The surface this nanobody covers on bacterial ribonuclease H is made of helices, neighbouring loops and a strand, with hydrophobic side chains lying among arginines and lysines. All structures and outcomes here are computed predictions, untested by experiment.

Target sequence: MQKHLSGEDKTTAQAWIDGSSSGNPGLAGAGVIIKKGNEVLGSWQEFLGKTTNNVAEYKSLILAIRKSLELGIKRLVVYTDSELLHRQLTGRYRIRNPRIKELFAKVRELLKDLKDFRIKYIPREQNSEADRLARAARRRR

Starting nanobody: QLQLVESGGGLVQAGGSMRLSCAASRNIIGYNIGWHRQAPGKQRELVAKIILGVTDYADSVKGRFTISRDNTKNTVYLQMNSLKVEDTAVYYCAAEDMSTEKYYWGQGTQVTVSS

Backbone model:
Amino acid sequence: MQKHLSGEDKTTAQAWIDGSSSGNPGLAGAGVIIKKGNEVLGSWQEFLGKTTNNVAEYKSLILAIRKSLELGIKRLVVYTDSELLHRQLTGRYRIRNPRIKELFAKVRELLKDLKDFRIKYIPREQNSEADRLARAARRRR
Amino acid sequence: QLQLVESGGGLVQAGGSMRLSCAASRNIIGYNIGWHRQAPGKQRELVAKIILGVTDYADSVKGRFTISRDNTKNTVYLQMNSLKVEDTAVYYCAAEDMSTEKYYWGQGTQVTVSS
Repeated sequence: MQKHLSGEDKTTAQAWIDGSSSGNPGLAGAGVIIKKGNEVLGSWQEFLGKTTNNVAEYKSLILAIRKSLELGIKRLVVYTDSELLHRQLTGRYRIRNPRIKELFAKVRELLKDLKDFRIKYIPREQNSEADRLARAARRRR
Repeated sequence: QLQLVESGGGLVQAGGSMRLSCAASRNIIGYNIGWHRQAPGKQRELVAKIILGVTDYADSVKGRFTISRDNTKNTVYLQMNSLKVEDTAVYYCAAEDMSTEKYYWGQGTQVTVSS
């Protein structure tokens, strides 16, 4: 389901992210797809080594923001099927894990270069392309 | 250091409206930004907060108050409608760095609602 809002949709890019681990911890990968309107601007994946699902989700977000900045994107909406990521980023869940706190700080540092950023929770079936990229990236390269 | 400066407070009749502003010294995306208030003799309480497009409100103000953000001006607003005498308080803007759990506070602005 696509969620475009208001007259800023033409300047706002959309990213779908997923982090996937074969265990918790396990071999993990990140997947990202960035679109603007109907145009795919790119897709990326990254092998993450052995880590947890939540770390993989944060790293997929970091990858998406970095690629967005490289593309000159100033306004970004990110879609995630991770309720935990969404709740932690939006203050519904307290972040207690020191590794996750470190990753959150990196996200906030990257966000300084954007003019707008939103994160939205979506059902898993609406995130299949990012999921495929993330699962494929779990193999070492 | 993140600095926060509130403005827009003052005297208003019950049933009236008022808009508070909180200007931040730098980009506030990724901070949990909110308004708290402290009435005389009472503990400071959360009124409203916003982070990454998600808002939350105290039950006592739901439907009457709206928090919003303009990142191009590094400013957060609190629109207060249908004001009641019980809303009289000093209103503080606050920003939480959730990675360090450090809070940054403004100096506050007085809101007085007269009957």

Numbering runs sequentially along each chain and follows no antibody scheme. Each trial makes one replacement in the best binder so far, the incumbent, and is judged against it.

Trial 1 is Ile29Tyr in CDR1, where the isoleucine rests against target Leu111 and Lys115. Its predicted effect is to reduce binding, so the starting design stays. The variant cannot be placed reliably on the target, which leaves no new contacts to read. The ring may be too bulky for this spot.

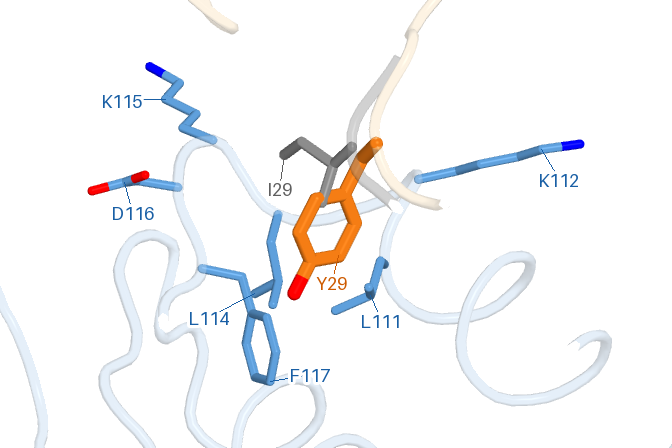
Ile29Tyr laid onto the earlier design's pose, with the old side chain gray, the new one orange and target residues, including Leu111 and Lys115, blue. Throughout, dashed lines are the polar contacts of just the one model drawn; a bond that most other predictions lack is treated as absent in the text.

Trial 2 is Gly30Ala, at a CDR1 glycine that only grazes target Phe104, Arg108 and Leu111. The binder bearing it is predicted to engage more tightly and becomes the incumbent. Ala30 sits against target Arg108. Binder Ile29 and Glu101 gain packing with target Asp116 and Arg94 respectively, while binder Asn27 loses its hydrogen bond to the target's Lys112 backbone. The methyl probably fills a small gap and may steady the loop.

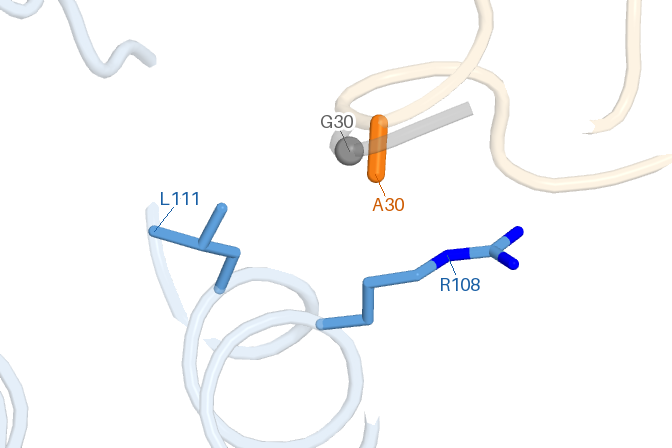
Gly30Ala with target Arg108 and Leu111.

Trial 3, Thr55Tyr, changes a CDR2 residue that now just brushes target Arg92. Once it is made, the binder is expected to grip about as tightly as the incumbent, which is retained. The tyrosine finds no lasting contact, suggesting that this side chain contributes little.

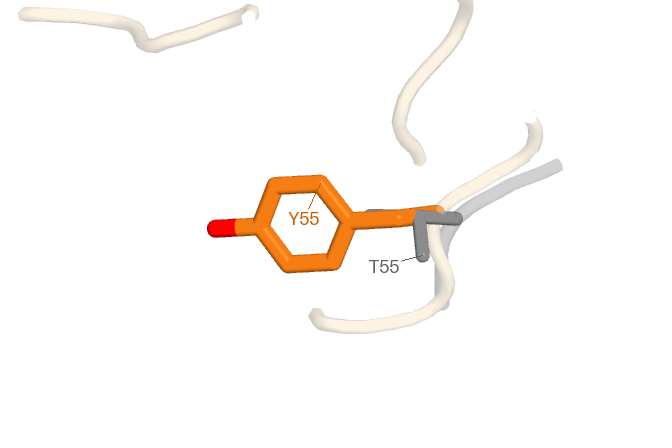
Thr55Tyr, with no target residue close enough to draw.

Trial 4 puts Thr55Pro at the same position, on the fringe of target Arg92. This replacement greatly weakens modelled binding and is dropped. The proline's backbone hydrogen-bonds to that arginine, but binder framework residue Asn71 loses its hydrogen bond to the target's Lys115 backbone, and binder Glu101 stops leaning on target Arg94. Since tyrosine is tolerated, proline's backbone constraint is the likely problem.

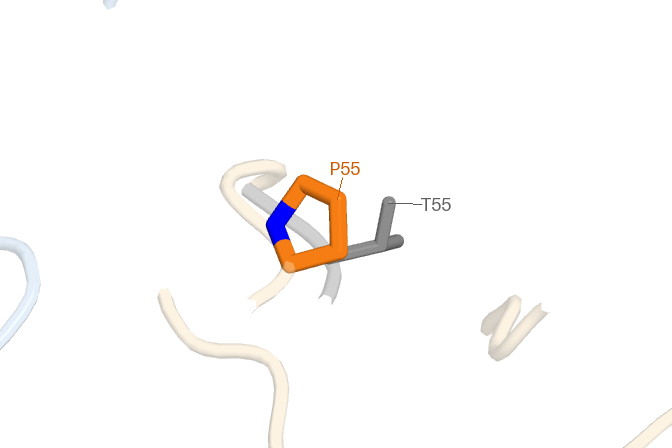
Thr55Pro, with no target residue within drawing range.

Trial 5 is Tyr103Arg, at a CDR3 residue with no stable target contact. Binding is computed to be weaker than the incumbent's, so tyrosine stays. The arginine finds no steady partner either. Binder Asp97 and Ser99 gain packing with target Arg108 and Ala105, while the binder's Asn71 hydrogen bond and Glu101 packing are lost. These scattered shifts do not clearly explain the result.

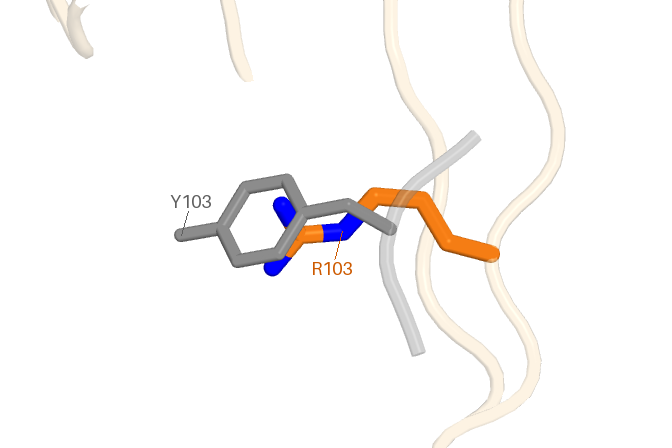
Tyr103Arg, with no target residue near enough to show.

Trial 6 is Met98Glu in CDR3, where methionine lies against target Gly91 and Phe104. The predicted effect is reduced binding, and it is discarded. Glu98 still touches the phenylalanine and forms a salt bridge with target Arg108, but binder Asp97 loses its own bridge to that arginine. CDR1 gains hydrogen bonds, while binder Glu101 loses packing. The new acid seems to displace its neighbour's pairing while giving up hydrophobic surface.

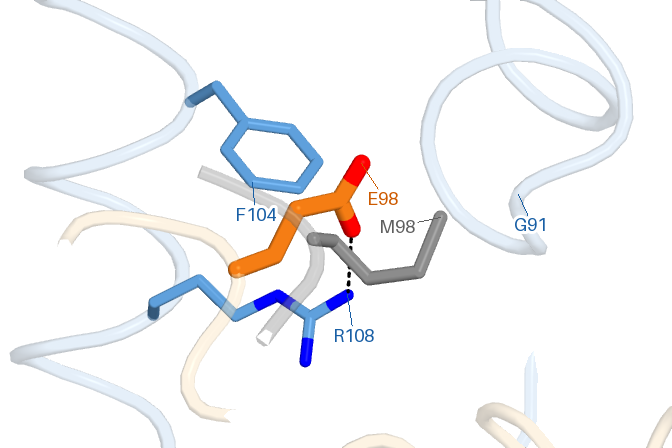
Met98Glu with target Gly91, Phe104 and Arg108.

Trial 7 is Leu52Gly in CDR2. The leucine nestles among target Leu89, Phe117 and Ile119, and shares a backbone-to-backbone hydrogen bond with the last. The glycine variant is predicted to engage far less tightly and is set aside. No dependable bound arrangement emerges. Removing the side chain plausibly costs a hydrophobic anchor and loosens the paired backbone.

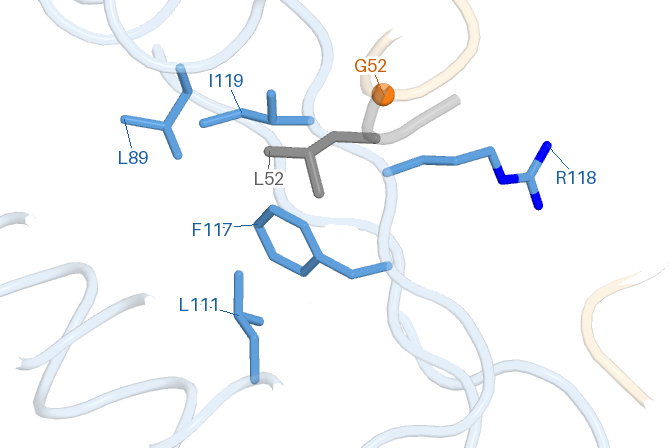
Leu52Gly with target residues including Leu89, Phe117 and Ile119.

Trial 8 is Ile29Phe, with the isoleucine now touching target Leu111, Asp116 and Phe117. With this change, the binder is expected to grip much more loosely, so isoleucine remains. As with tyrosine, the binder's placement is uncertain. That both rings fare poorly suggests a problem of size or shape, beyond tyrosine's hydroxyl.

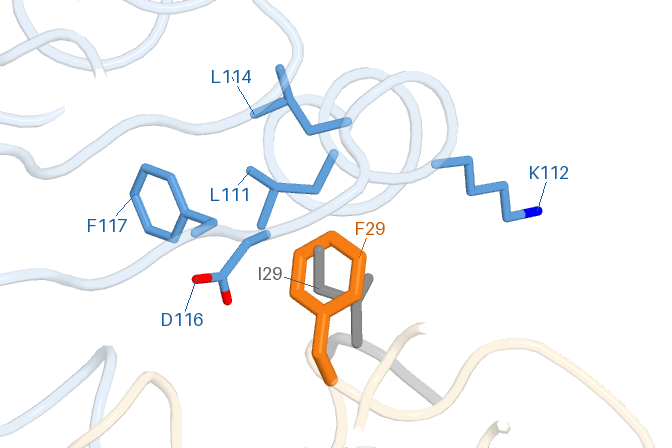
Ile29Phe with target residues including Leu111, Asp116 and Phe117.

Trial 9, Asp56Ser, replaces the CDR2 acid that forms a salt bridge with target Arg92. It sharply weakens predicted binding and is not kept. The modelled complex is too uncertain to interpret, but serine has no charge to offer the arginine, which is the probable cost.

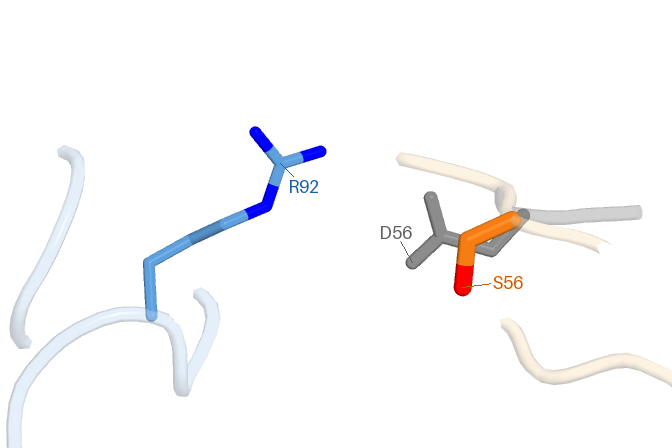
Asp56Ser with target Arg92.

Trial 10 is Glu101Tyr in CDR3, where glutamate lies along target Arg94 and forms a salt bridge with it. Computed binding is stronger, and the incumbent becomes Gly30Ala/Glu101Tyr. The tyrosine keeps the packing and hydrogen-bonds to the backbone of target Ile95. A ring offers arginine a broad face, and that plus the new bond apparently outweighs the lost charge pair.

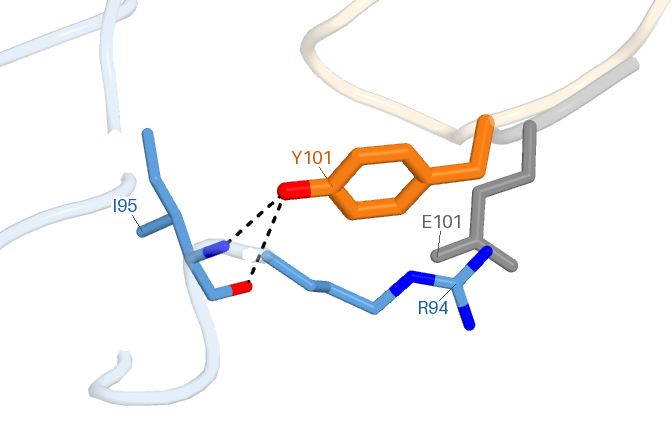
Glu101Tyr with target Arg94 and Ile95.

Trial 11 is Asp97Trp, at the CDR3 acid paired with target Arg108. The effect is a large predicted drop in binding, so aspartate stays. Tryptophan presses against target Arg108 and Lys112, and binder Met98 gains contacts. However, binder Ala30 loses its packing with that arginine, and binder Tyr31 and Ser99 lose their hydrogen bonds to it. The ring probably disrupts a whole network as well as removing the salt bridge.

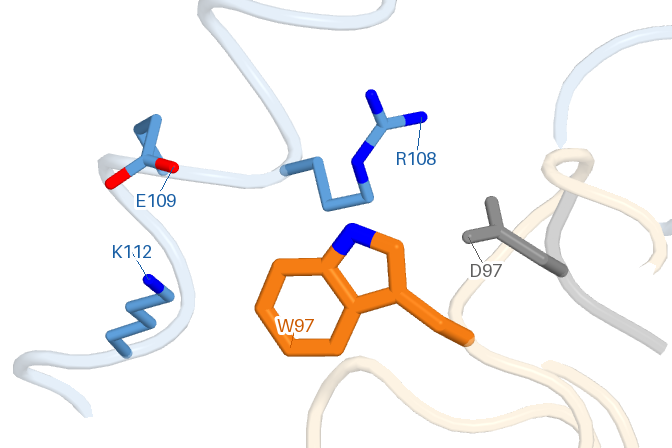
Asp97Trp with target Arg108, Glu109 and Lys112.

Trial 12, Asp56Asn, returns to the partner of target Arg92. The binder carrying it is modelled as engaging far less tightly, and the incumbent stands. Asparagine holds no steady target contact. It is close to aspartate in size but neutral, so together with serine it points to charge as the requirement.

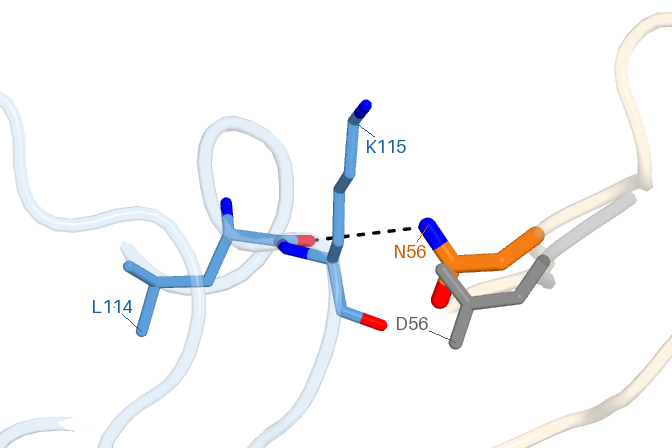
Asp56Asn, with the old binder laid onto the new pose and target Leu114 and Lys115 drawn.

Trial 13 is Ile29Val, where isoleucine currently reaches target Leu111, Leu114, Asp116 and Phe117. After this replacement, the expected grip is much looser, and it is rejected. Valine touches only target Leu111. With smaller and larger residues both losing, the site appears closely matched to isoleucine.

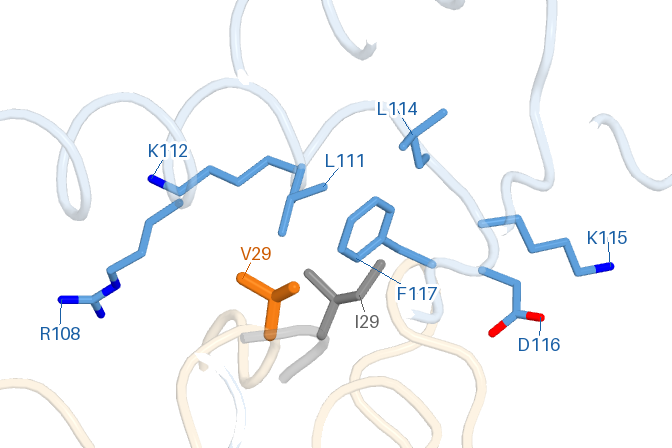
Ile29Val with target residues including Leu111, Leu114, Asp116 and Phe117.

Trial 14 is Ile51Phe, at a CDR2 residue resting on target Thr90. It greatly weakens computed binding and is dropped. The ring still meets the threonine, but binder Ile29 loses target Phe117, binder Leu52 loses its packing with target Ile119, and binder Tyr31 loses its hydrogen bond to target Arg108. The extra bulk may lever these residues out of place.

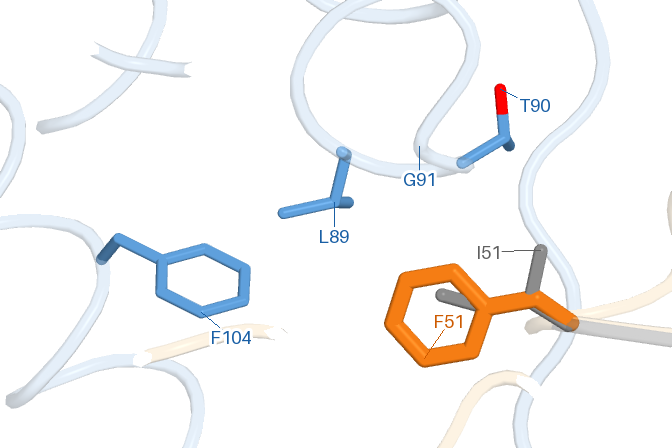
Ile51Phe with target Leu89, Thr90, Gly91 and Phe104.

Trial 15 is Ser99Leu in CDR3, where serine hydrogen-bonds to target Arg108. This variant's predicted binding is stronger than the incumbent's, so the replacement is carried forward. Leucine settles against target Lys101, Phe104 and Ala105 along one helix. Covering that patch, presumably including the lysine's hydrocarbon stem, seems worth more than the hydrogen bond.

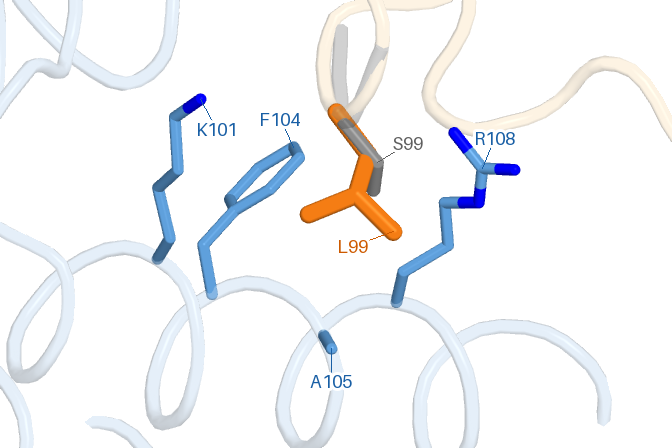
Ser99Leu with target Lys101, Phe104, Ala105 and Arg108.

Trial 16, Leu52Val, revisits the residue seated against target Leu89, Phe117 and Ile119. The modelled effect is reduced binding, so leucine stays. Valine keeps the backbone hydrogen bond and strand contacts but trades target Leu89 for Thr90, and binder Lys49 ends up near target Arg92. Shorter reach and repulsion between those positive charges may both contribute.

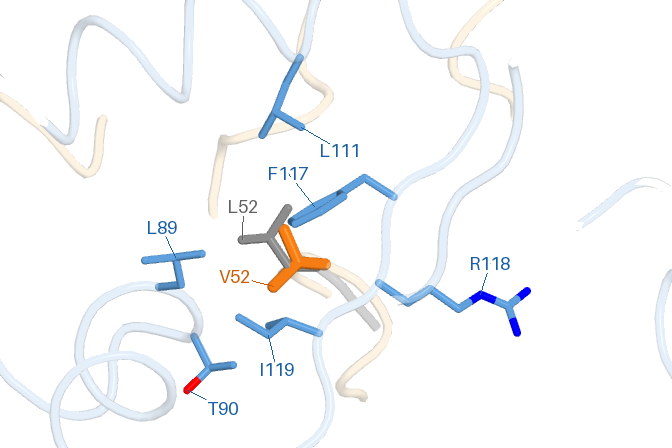
Leu52Val with target residues including Leu89, Thr90, Phe117 and Ile119.

Trial 17 is Leu52Tyr, again at the contact with target Leu89, Phe117 and Ile119. This binder is predicted to engage about as tightly as the incumbent, which keeps its place. Tyrosine preserves leucine's contacts and backbone bond and adds target Leu111 and Arg118. The position seems to need at least leucine's bulk, with no clear reward for more.

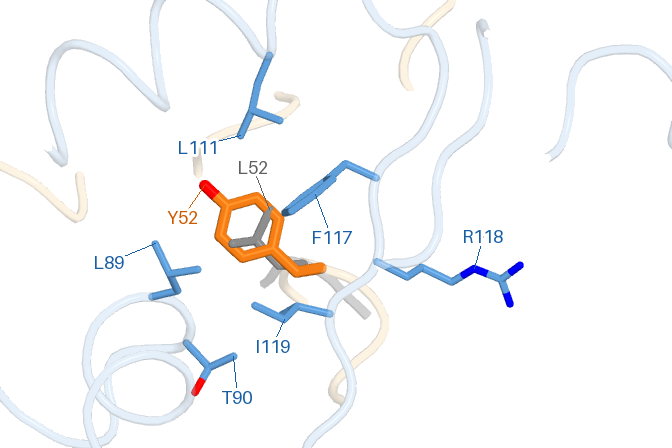
Leu52Tyr with target residues including Leu89, Leu111, Phe117, Arg118 and Ile119.

Trial 18 is Ile51Pro, at the isoleucine beside target Thr90. Once it is made, the binder is expected to hold far more loosely, and the replacement is discarded. Proline still touches the threonine, but binder Asn71 loses its hydrogen bond to the target's Lys115 backbone. That hardly explains so large a drop. As with phenylalanine, the altered shape may change how CDR2 sits.

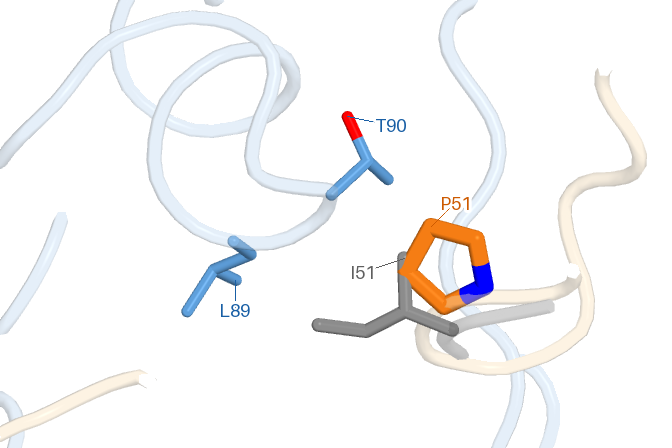
Ile51Pro with target Leu89 and Thr90.

The best design overall is Gly30Ala/Ser99Leu/Glu101Tyr, with a confidently modelled interface and predicted binding far better than the starting nanobody's.

Its sequence: QLQLVESGGGLVQAGGSMRLSCAASRNIIAYNIGWHRQAPGKQRELVAKIILGVTDYADSVKGRFTISRDNTKNTVYLQMNSLKVEDTAVYYCAAEDMLTYKYYWGQGTQVTVSS

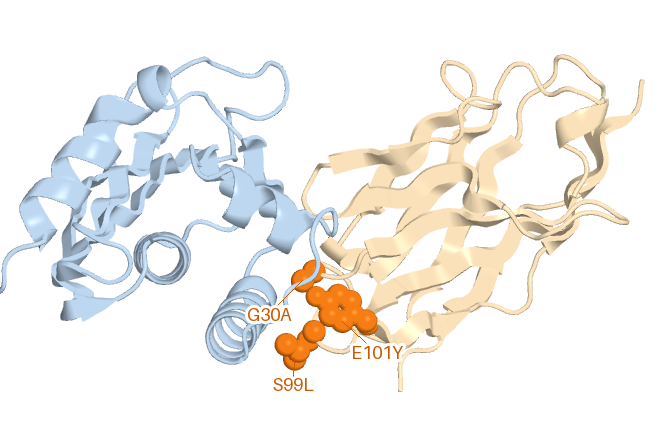
The whole final complex, with the target pale blue, the binder pale orange and side chains that differ from the start as orange spheres.

For this target, the predictions favor well-fitted hydrophobic contacts flanked by charge pairs. On the binder, that means isoleucine at 29 against target Leu111 and Phe117, isoleucine at 51 against target Thr90, and leucine or tyrosine at 52, its backbone paired with target Ile119. Binder aspartates at 56 and 97 meet target Arg92 and Arg108. The predicted gains come from a small methyl at binder position 30, a leucine at 99 covering the helix, and a tyrosine at 101 lying along target Arg94.

The predictions argue against shrinking binder Ile29 or making it aromatic, shortening Leu52, neutralizing Asp56, or placing a bulky ring at 51 or 97. They also disfavor proline at binder positions 51 and 55, glutamate at 98 and arginine at 103. Although the target surface is rich in positive charge, they favor acids only at particular positions, and close packing elsewhere.